# Side-chain substitutions in a minibinder against an unannotated Actinomycetes protein

Target, an unannotated protein from Actinomycetes: MVFQQFNLFPHLSAIDNIALAVHSVTGKSKEEARERAALELKKVGLIKWAMNHPAQLSGGQQQRVAIARALSLDPKLMLFDEPTSALDPELVGEVLAVMRQLAETGMTMVVVTHEMGFAKEVGDQCIFMEDGYTVASGGADFFDTCTNERARQFIGSVL

Starting minibinder, 86 residues: GRKIRVIIPTDGELAAPLELSEGRFLLILRKGDRIVLVIVDEDGNIKYAAEIRSSSDLERVIEEYLSDEEDVKALRRALRAVRRRR

Computed backbone of the complex, before any changes:
Amino acid sequence: MVFQQFNLFPHLSAIDNIALAVHSVTGKSKEEARERAALELKKVGLIKWAMNHPAQLSGGQQQRVAIARALSLDPKLMLFDEPTSALDPELVGEVLAVMRQLAETGMTMVVVTHEMGFAKEVGDQCIFMEDGYTVASGGADFFDTCTNERARQFIGSVL
Amino acid sequence: GRKIRVIIPTDGELAAPLELSEGRFLLILRKGDRIVLVIVDEDGNIKYAAEIRSSSDLERVIEEYLSDEEDVKALRRALRAVRRRR
């Protein structure tokens, strides 16, 4: 299990942020780690920015590099903690697109988010929490069949 | 199959994730002084999700869901850290 972390090392390029994780965690040689990093950058659409540093990347691009870094460790499960909450609305879509692609490949994901459209589209089990309690939960049809009044109000106000 | 679990913490936040033995993990969600524990099994299924309101609530969760001493130590350490982080 690998927890997705969004903090990139500012003095390393996108590819080297990933390669460092591969080298440090898996013990692969530096050359092998950079090859793996390039493959993961291609999957998130960022191979052209491989040599760019985080300051040269948009917030959405930085998040996609962080996702690629986590994927490079071959995780059995990915944890996403509010992956788009700090992004300008224009950049949210590109990060969510990468997450949808992961879901389509069968990656097991636990996502803590307020992005209801994403949750409705890909969620197999949704837990809606308020005031420290589980207010509503359900399967893939949760958003269409949810009977919990508070969940419906929140869903209606956001979707 | 689909194995996507979505947690929508409308008024709280994820304070700490913990990796547990046997591929499980535990999430500590927090709003102010309130703590919610979520336990996820090795297949991504949510096995427990509820607020911990007392020490006896915590001990019941430990007894039922955490059999490994190292998992218990990690949870207690994480809860102390979460409570200090205000």

The binder's first strand, residues 3–8, runs between target strands M109–T113 and Q125–M129 and forms backbone hydrogen bonds with both. Binder strands 2 and 3 cover a patch around target L79, while strands 3 to 5 meet the target's D131–G132 turn and its neighbors. All structures and outcomes here are computed, and none has been measured experimentally.

## K3Y+I4Y+V6Y

K3Y+I4Y+V6Y is strongly disfavored relative to the starting design. In that design, binder K3 rests against target T108, while I4 and V6 face a largely nonpolar surface including target A103, M109, A119 and V122. The candidate cannot be placed reliably, possibly because the tyrosines crowd the paired strand.

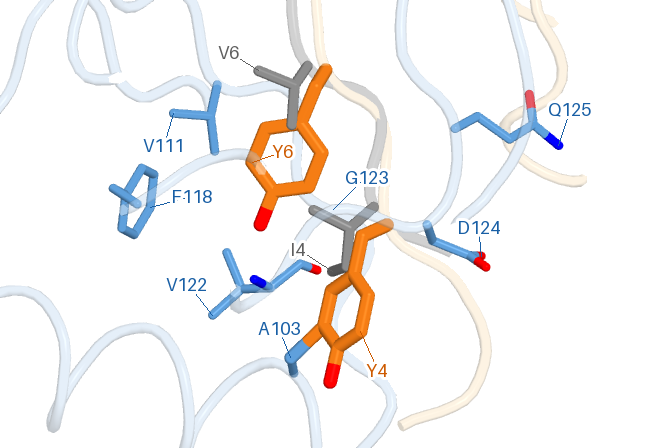
V6Y and I4Y, with old side chains gray, new ones orange, and target residues, including A103, V111, F118 and V122, blue. Dashes in these pictures mark polar contacts in a single prediction; the discussion ignores those that don't recur across predictions.

## V6I+V36Y

V6I+V36Y is predicted to bind more tightly than the starting design and becomes the current lead. Binder I6 keeps its strand pairing and contacts with target A119 and C126, and now reaches V111 and G123. On strand 4, binder Y36 stays against target M129 and G132 and adds a hydrogen bond to the G132 backbone. Fuller nonpolar packing, the new hydroxyl group or both could account for the gain.

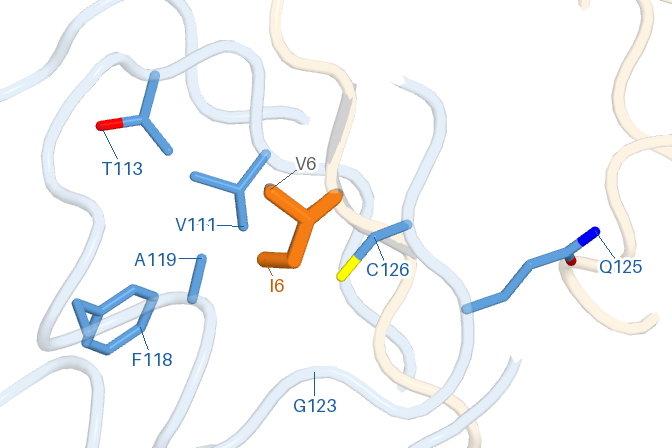
V6I beside target V111, A119, G123 and C126.

## R5L+K31Y

R5L+K31Y is expected to hurt the current lead substantially. Binder R5 lies against target V110 and hydrogen-bonds to Q125, whereas K31, on strand 3, only grazes target D131. No dependable complex emerges, and the original contacts do not establish why.

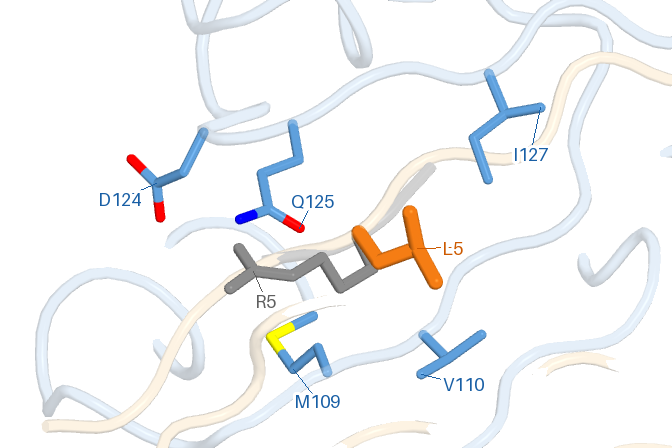
R5L near target V110, Q125 and I127.

## R2F+R34K

The calculation disfavors R2F+R34K. Binder loop residue 2 exchanges contact with target G106 for A103 and E104. On strand 4, binder K34 preserves the salt bridge to target D131 but loses arginine's packing against it. Either the lost charge at position 2 or the smaller charged group at 34 may be responsible.

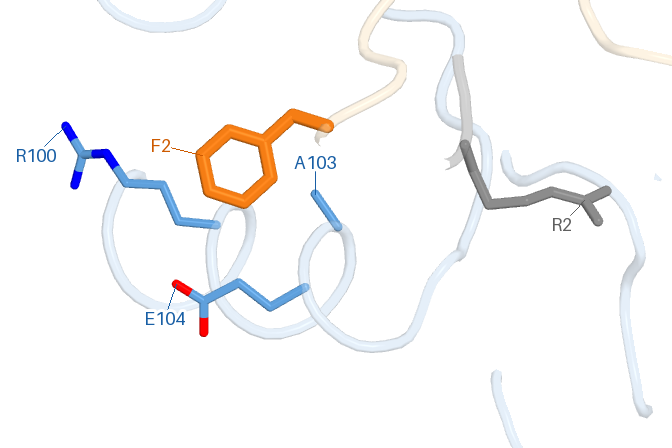
R2F near target R100, A103 and E104, with the old binder overlaid on the new pose.

## I7A+R34Y

I7A+R34Y is predicted to bind much more weakly, and its placement is uncertain. Alanine removes most of the first-strand side chain that meets target V112, and tyrosine cannot reproduce binder R34's salt bridge to target D131. Both losses are plausible causes.

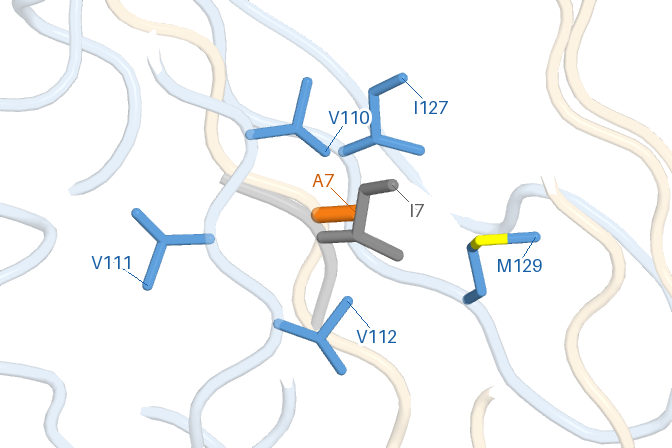
I7A among target V110, V112, I127 and M129.

## L14F+E51A+R53M

L14F+E51A+R53M is strongly disfavored. In the current lead, binder L14 on strand 2 contacts target D81, E51 on strand 5 meets target G132, and loop residue R53 skims target G132 and Y133. Without a reliable model of the candidate, the effect of the added ring cannot be separated from that of the removed charges.

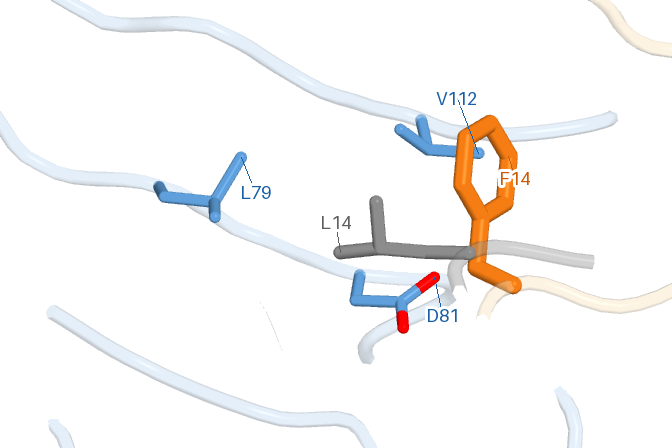
L14F beside target L79, D81 and V112.

## I6Y+A49L

A large loss in binding is predicted for I6Y+A49L, which has no well-defined bound arrangement. Binder I6 fits among target V111, A119, G123 and C126, and A49 on strand 5 sits against target I127. Both replacements add bulk. Together with the earlier V6Y candidate, this suggests that tyrosine is too large for position 6, although neither candidate isolates it.

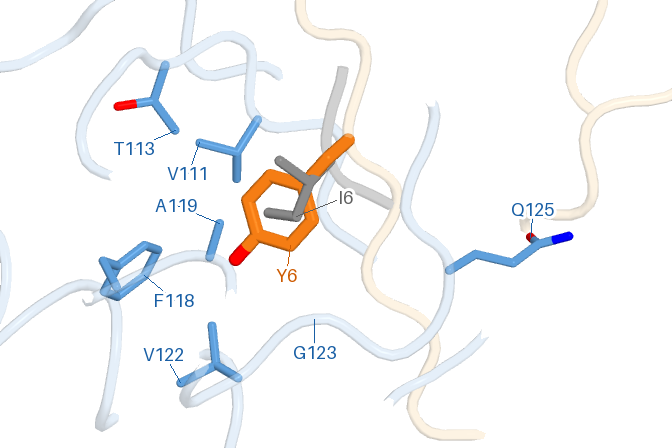
I6Y among target V111, F118, A119 and G123.

## I8R+E19M+G44A

I8R+E19M+G44A is expected to hurt. Binder I8 contacts target M116, F128 and F143. R8 retains the strand pairing and hydrogen-bonds to target H114, but brings a charge into hydrophobic surroundings, a likely cost. The adjacent binder residues P9 and T10 also lose their contacts with H114. Elsewhere, binder M19 settles against target M1 and A44 remains peripheral.

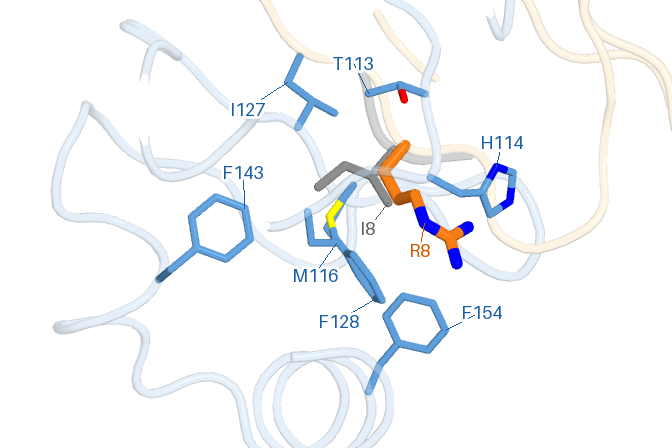
I8R near target H114, M116, F128 and F154.

## K3N+F25L+E51A

The calculation favors K3N+F25L+E51A, and all three substitutions are carried forward. Binder N3 keeps its pairing with target M109, adding contact with T108 and a backbone hydrogen bond to D124. On strand 3, binder residue 25 shifts from target L77 to M1, while residue 51 shifts from target G132 to Y133. Better seating of the first strand may contribute, and the gain comes despite loss of the salt bridge between binder R34 and target D131.

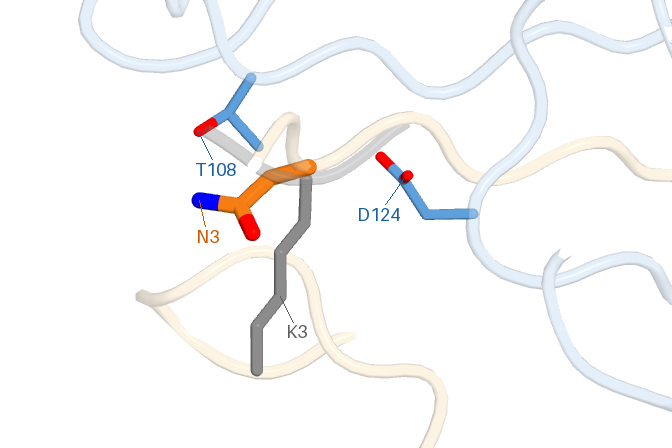
K3N beside target T108 and D124.

## R2M+L14A

R2M+L14A is predicted to bind far more weakly than the new lead. Binder R2 contacts target A103 in that lead, and L14 spans target F3 and D81. The candidate has no trustworthy placement, so the missing charge and shortened nonpolar side chain remain only possible explanations.

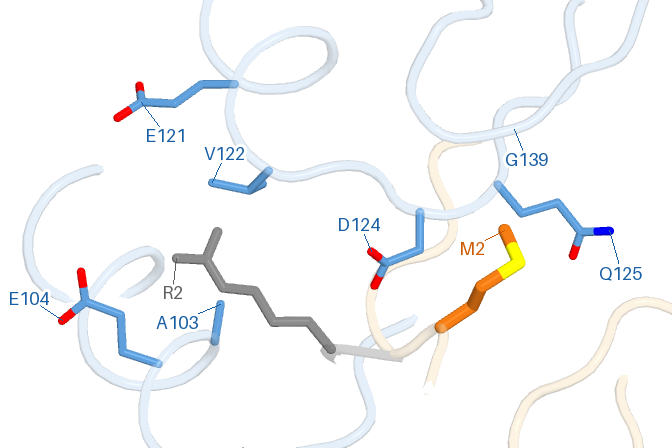
R2M near target A103, V122 and D124, with the candidate overlaid on the earlier design's pose.

## I4D+I6F

I4D+I6F is heavily disfavored. Binder D4 gives up isoleucine's contacts with target M109, V122 and G123 and its pairing with Q125, consistent with a carboxylate being ill suited to this nonpolar site. Binder F6 additionally reaches target F118 and V122, but the ring may be crowding the strand rather than improving its fit.

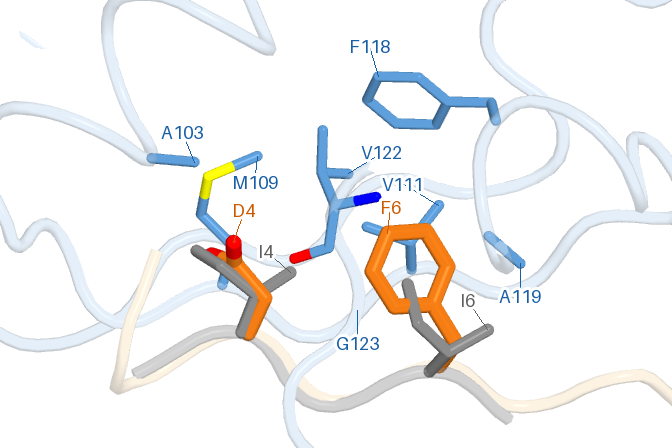
I6F and I4D among target M109, F118, A119 and V122.

## R5H+P17I

R5H+P17I is expected to hurt considerably. Binder H5 retains the strand pairing and hydrogen bond to target Q125 but no longer reaches V110. On strand 2, binder I17 keeps target L79 and loses F3. Reduced nonpolar contact may matter, though these modest changes do not readily explain so large an effect.

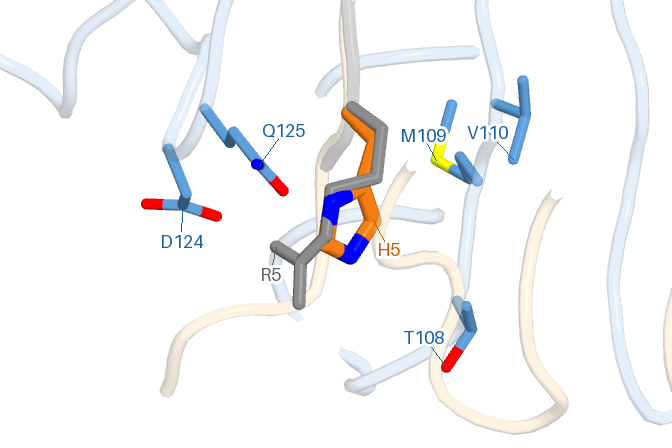
R5H near target M109, V110 and Q125.

## R5L+K31Y in the K3N+F25L+E51A background

Here R5L+K31Y is predicted to bind more tightly and becomes the current lead. Binder L5 loses the hydrogen bond to target Q125 but keeps its backbone pairing and extends its packing from V110 and Q125 to I127. Binder Y31 replaces a salt bridge to target D131 with contact along D131 and G132. Packing appears to compensate for the lost polar interactions. The same pair is strongly disfavored in the earlier lead, so its computed effect depends on the rest of the sequence.

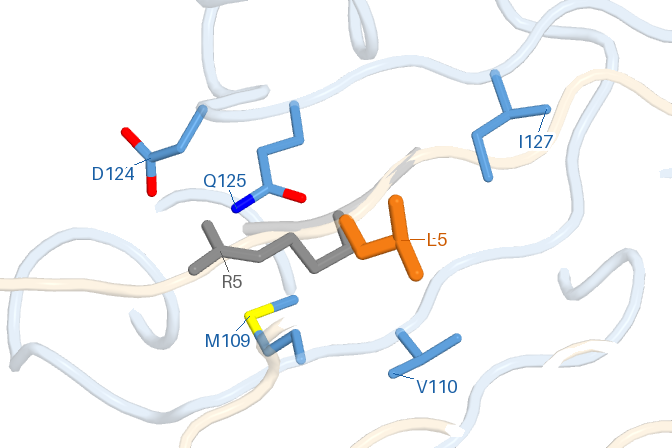
R5L beside target V110, Q125 and I127.

## E19I+D43H

E19I+D43H leaves predicted binding about unchanged and is not retained. Binder residue 19, on strand 2, loses its contact with target M1, while loop residue H43 only brushes target T108, as D43 does. Both positions appear peripheral.

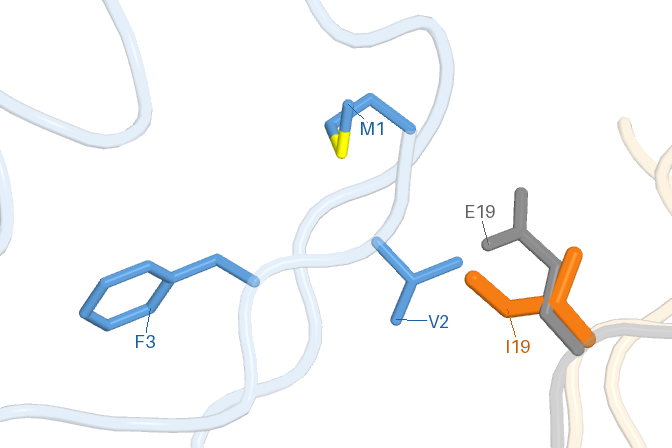
E19I near target M1, V2 and F3.

## R2Q+Y31F

The calculation strongly disfavors R2Q+Y31F and cannot settle on a complex. In the current lead, binder R2 contacts target G106, hydrogen-bonds to the V122 backbone and forms a salt bridge with D124. Neutral glutamine cannot supply that bridge, and binder F31 lacks tyrosine's hydroxyl near the target's D131 turn. Either difference could contribute.

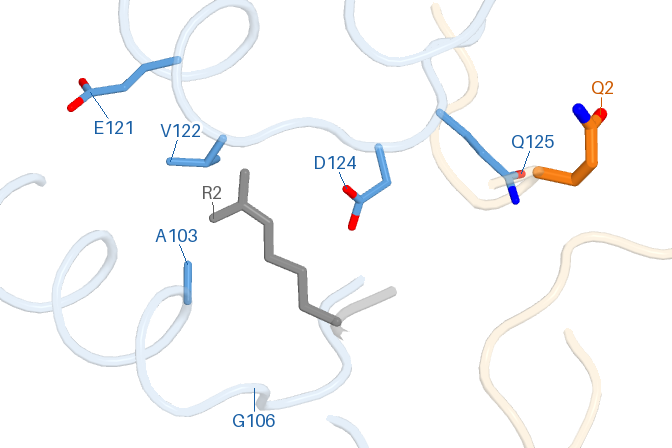
R2Q near target G106, V122 and D124, with the candidate overlaid on the earlier design's pose.

## I4L+R53T

Weaker binding is predicted for I4L+R53T. Binder L4 keeps its backbone bonds and contacts with target M109 and V122 but loses A103 and G123, suggesting that branching matters as well as hydrophobicity. The shorter binder T53 also fails to reach target Y133.

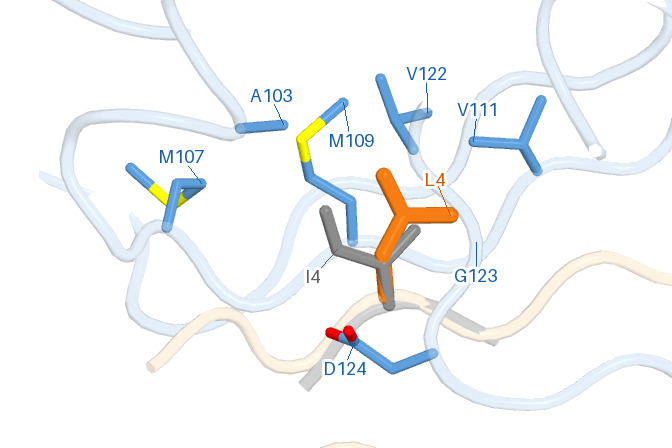
I4L among target A103, M109, V122 and G123.

## I6A+P9T+L25A

I6A+P9T+L25A is disfavored. Binder A6 stays paired and in contact with target A119 but no longer reaches V111, G123 or C126, and binder A25 loses target L79 and V110. In the loop, binder T9 trades proline's contacts with target V112 and H114 for a backbone bond to T113. The lost packing probably outweighs that bond.

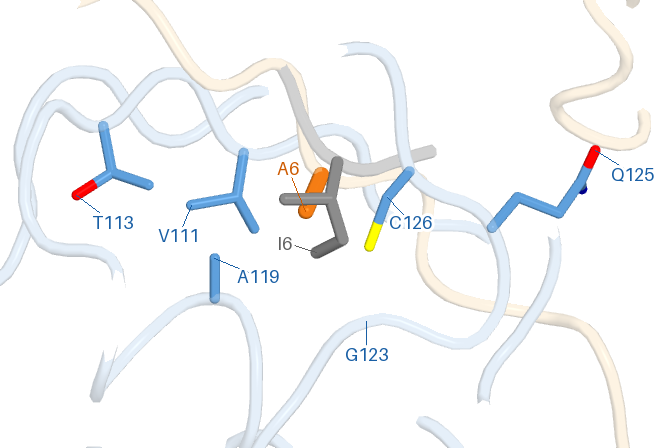
I6A beside target V111, A119, G123 and C126.

## R2Q+L25I

R2Q+L25I is expected to hurt greatly. Binder Q2 makes only glancing contact with target D124 and Q125, losing the salt bridge and the bond to V122. Binder I25 withdraws from target L79 and V110, and T10 loses its hold on target H114, F128 and M129. Both R2Q candidates point to a role for arginine, though each carries another substitution.

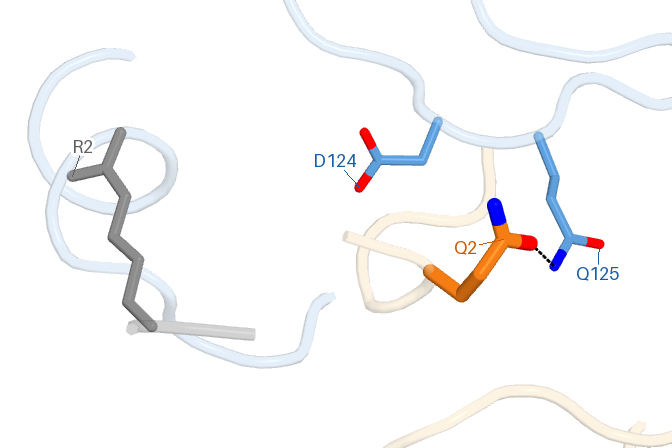
R2Q near target D124 and Q125, with the old binder overlaid on the new pose.

## Final design

The best design carries K3N+R5L+V6I+F25L+K31Y+V36Y+E51A. It is predicted to bind much more tightly than the starting design, and its interface is modelled with confidence.

Final sequence: GRNILIIIPTDGELAAPLELSEGRLLLILRYGDRIYLVIVDEDGNIKYAAAIRSSSDLERVIEEYLSDEEDVKALRRALRAVRRRR

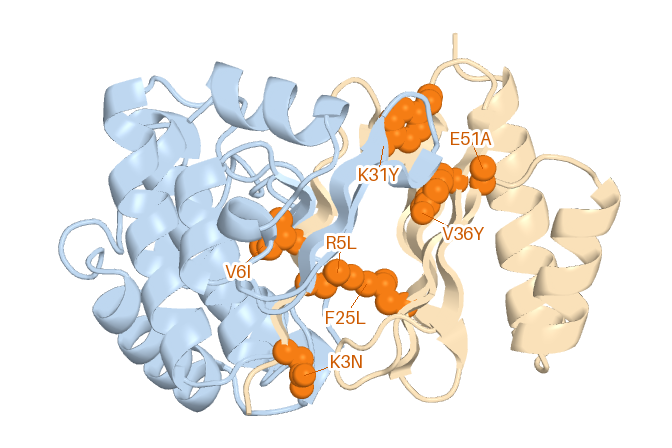
The final complex, with the target pale blue, the binder pale orange and side chains that differ from the start as orange spheres.

## What the target wants from a binder

The predictions favor a binder strand paired on both edges and bearing medium-sized aliphatic side chains. Binder I4, I6 and I8 follow the nonpolar surface from target M109 through A119 to F128, while L5 and I7 cover target V110, I127 and V112. At the ends of the strand, binder R2 supplies a positive charge near target D124, and P9 and T10 engage target H114. The favored design also places leucine at binder position 25 against target L79 and V110, and tyrosines at 31 and 36 around the target's D131–G132 turn. L5 and Y31 are favored as a pair only in the lead containing N3, L25 and A51.

The calculations argue against aromatic rings at binder positions 4 and 6, charges at 4 and 8, alanine at 6 and 7, and replacing R2 or L14. Because every candidate combines substitutions, these preferences for individual positions remain inferences.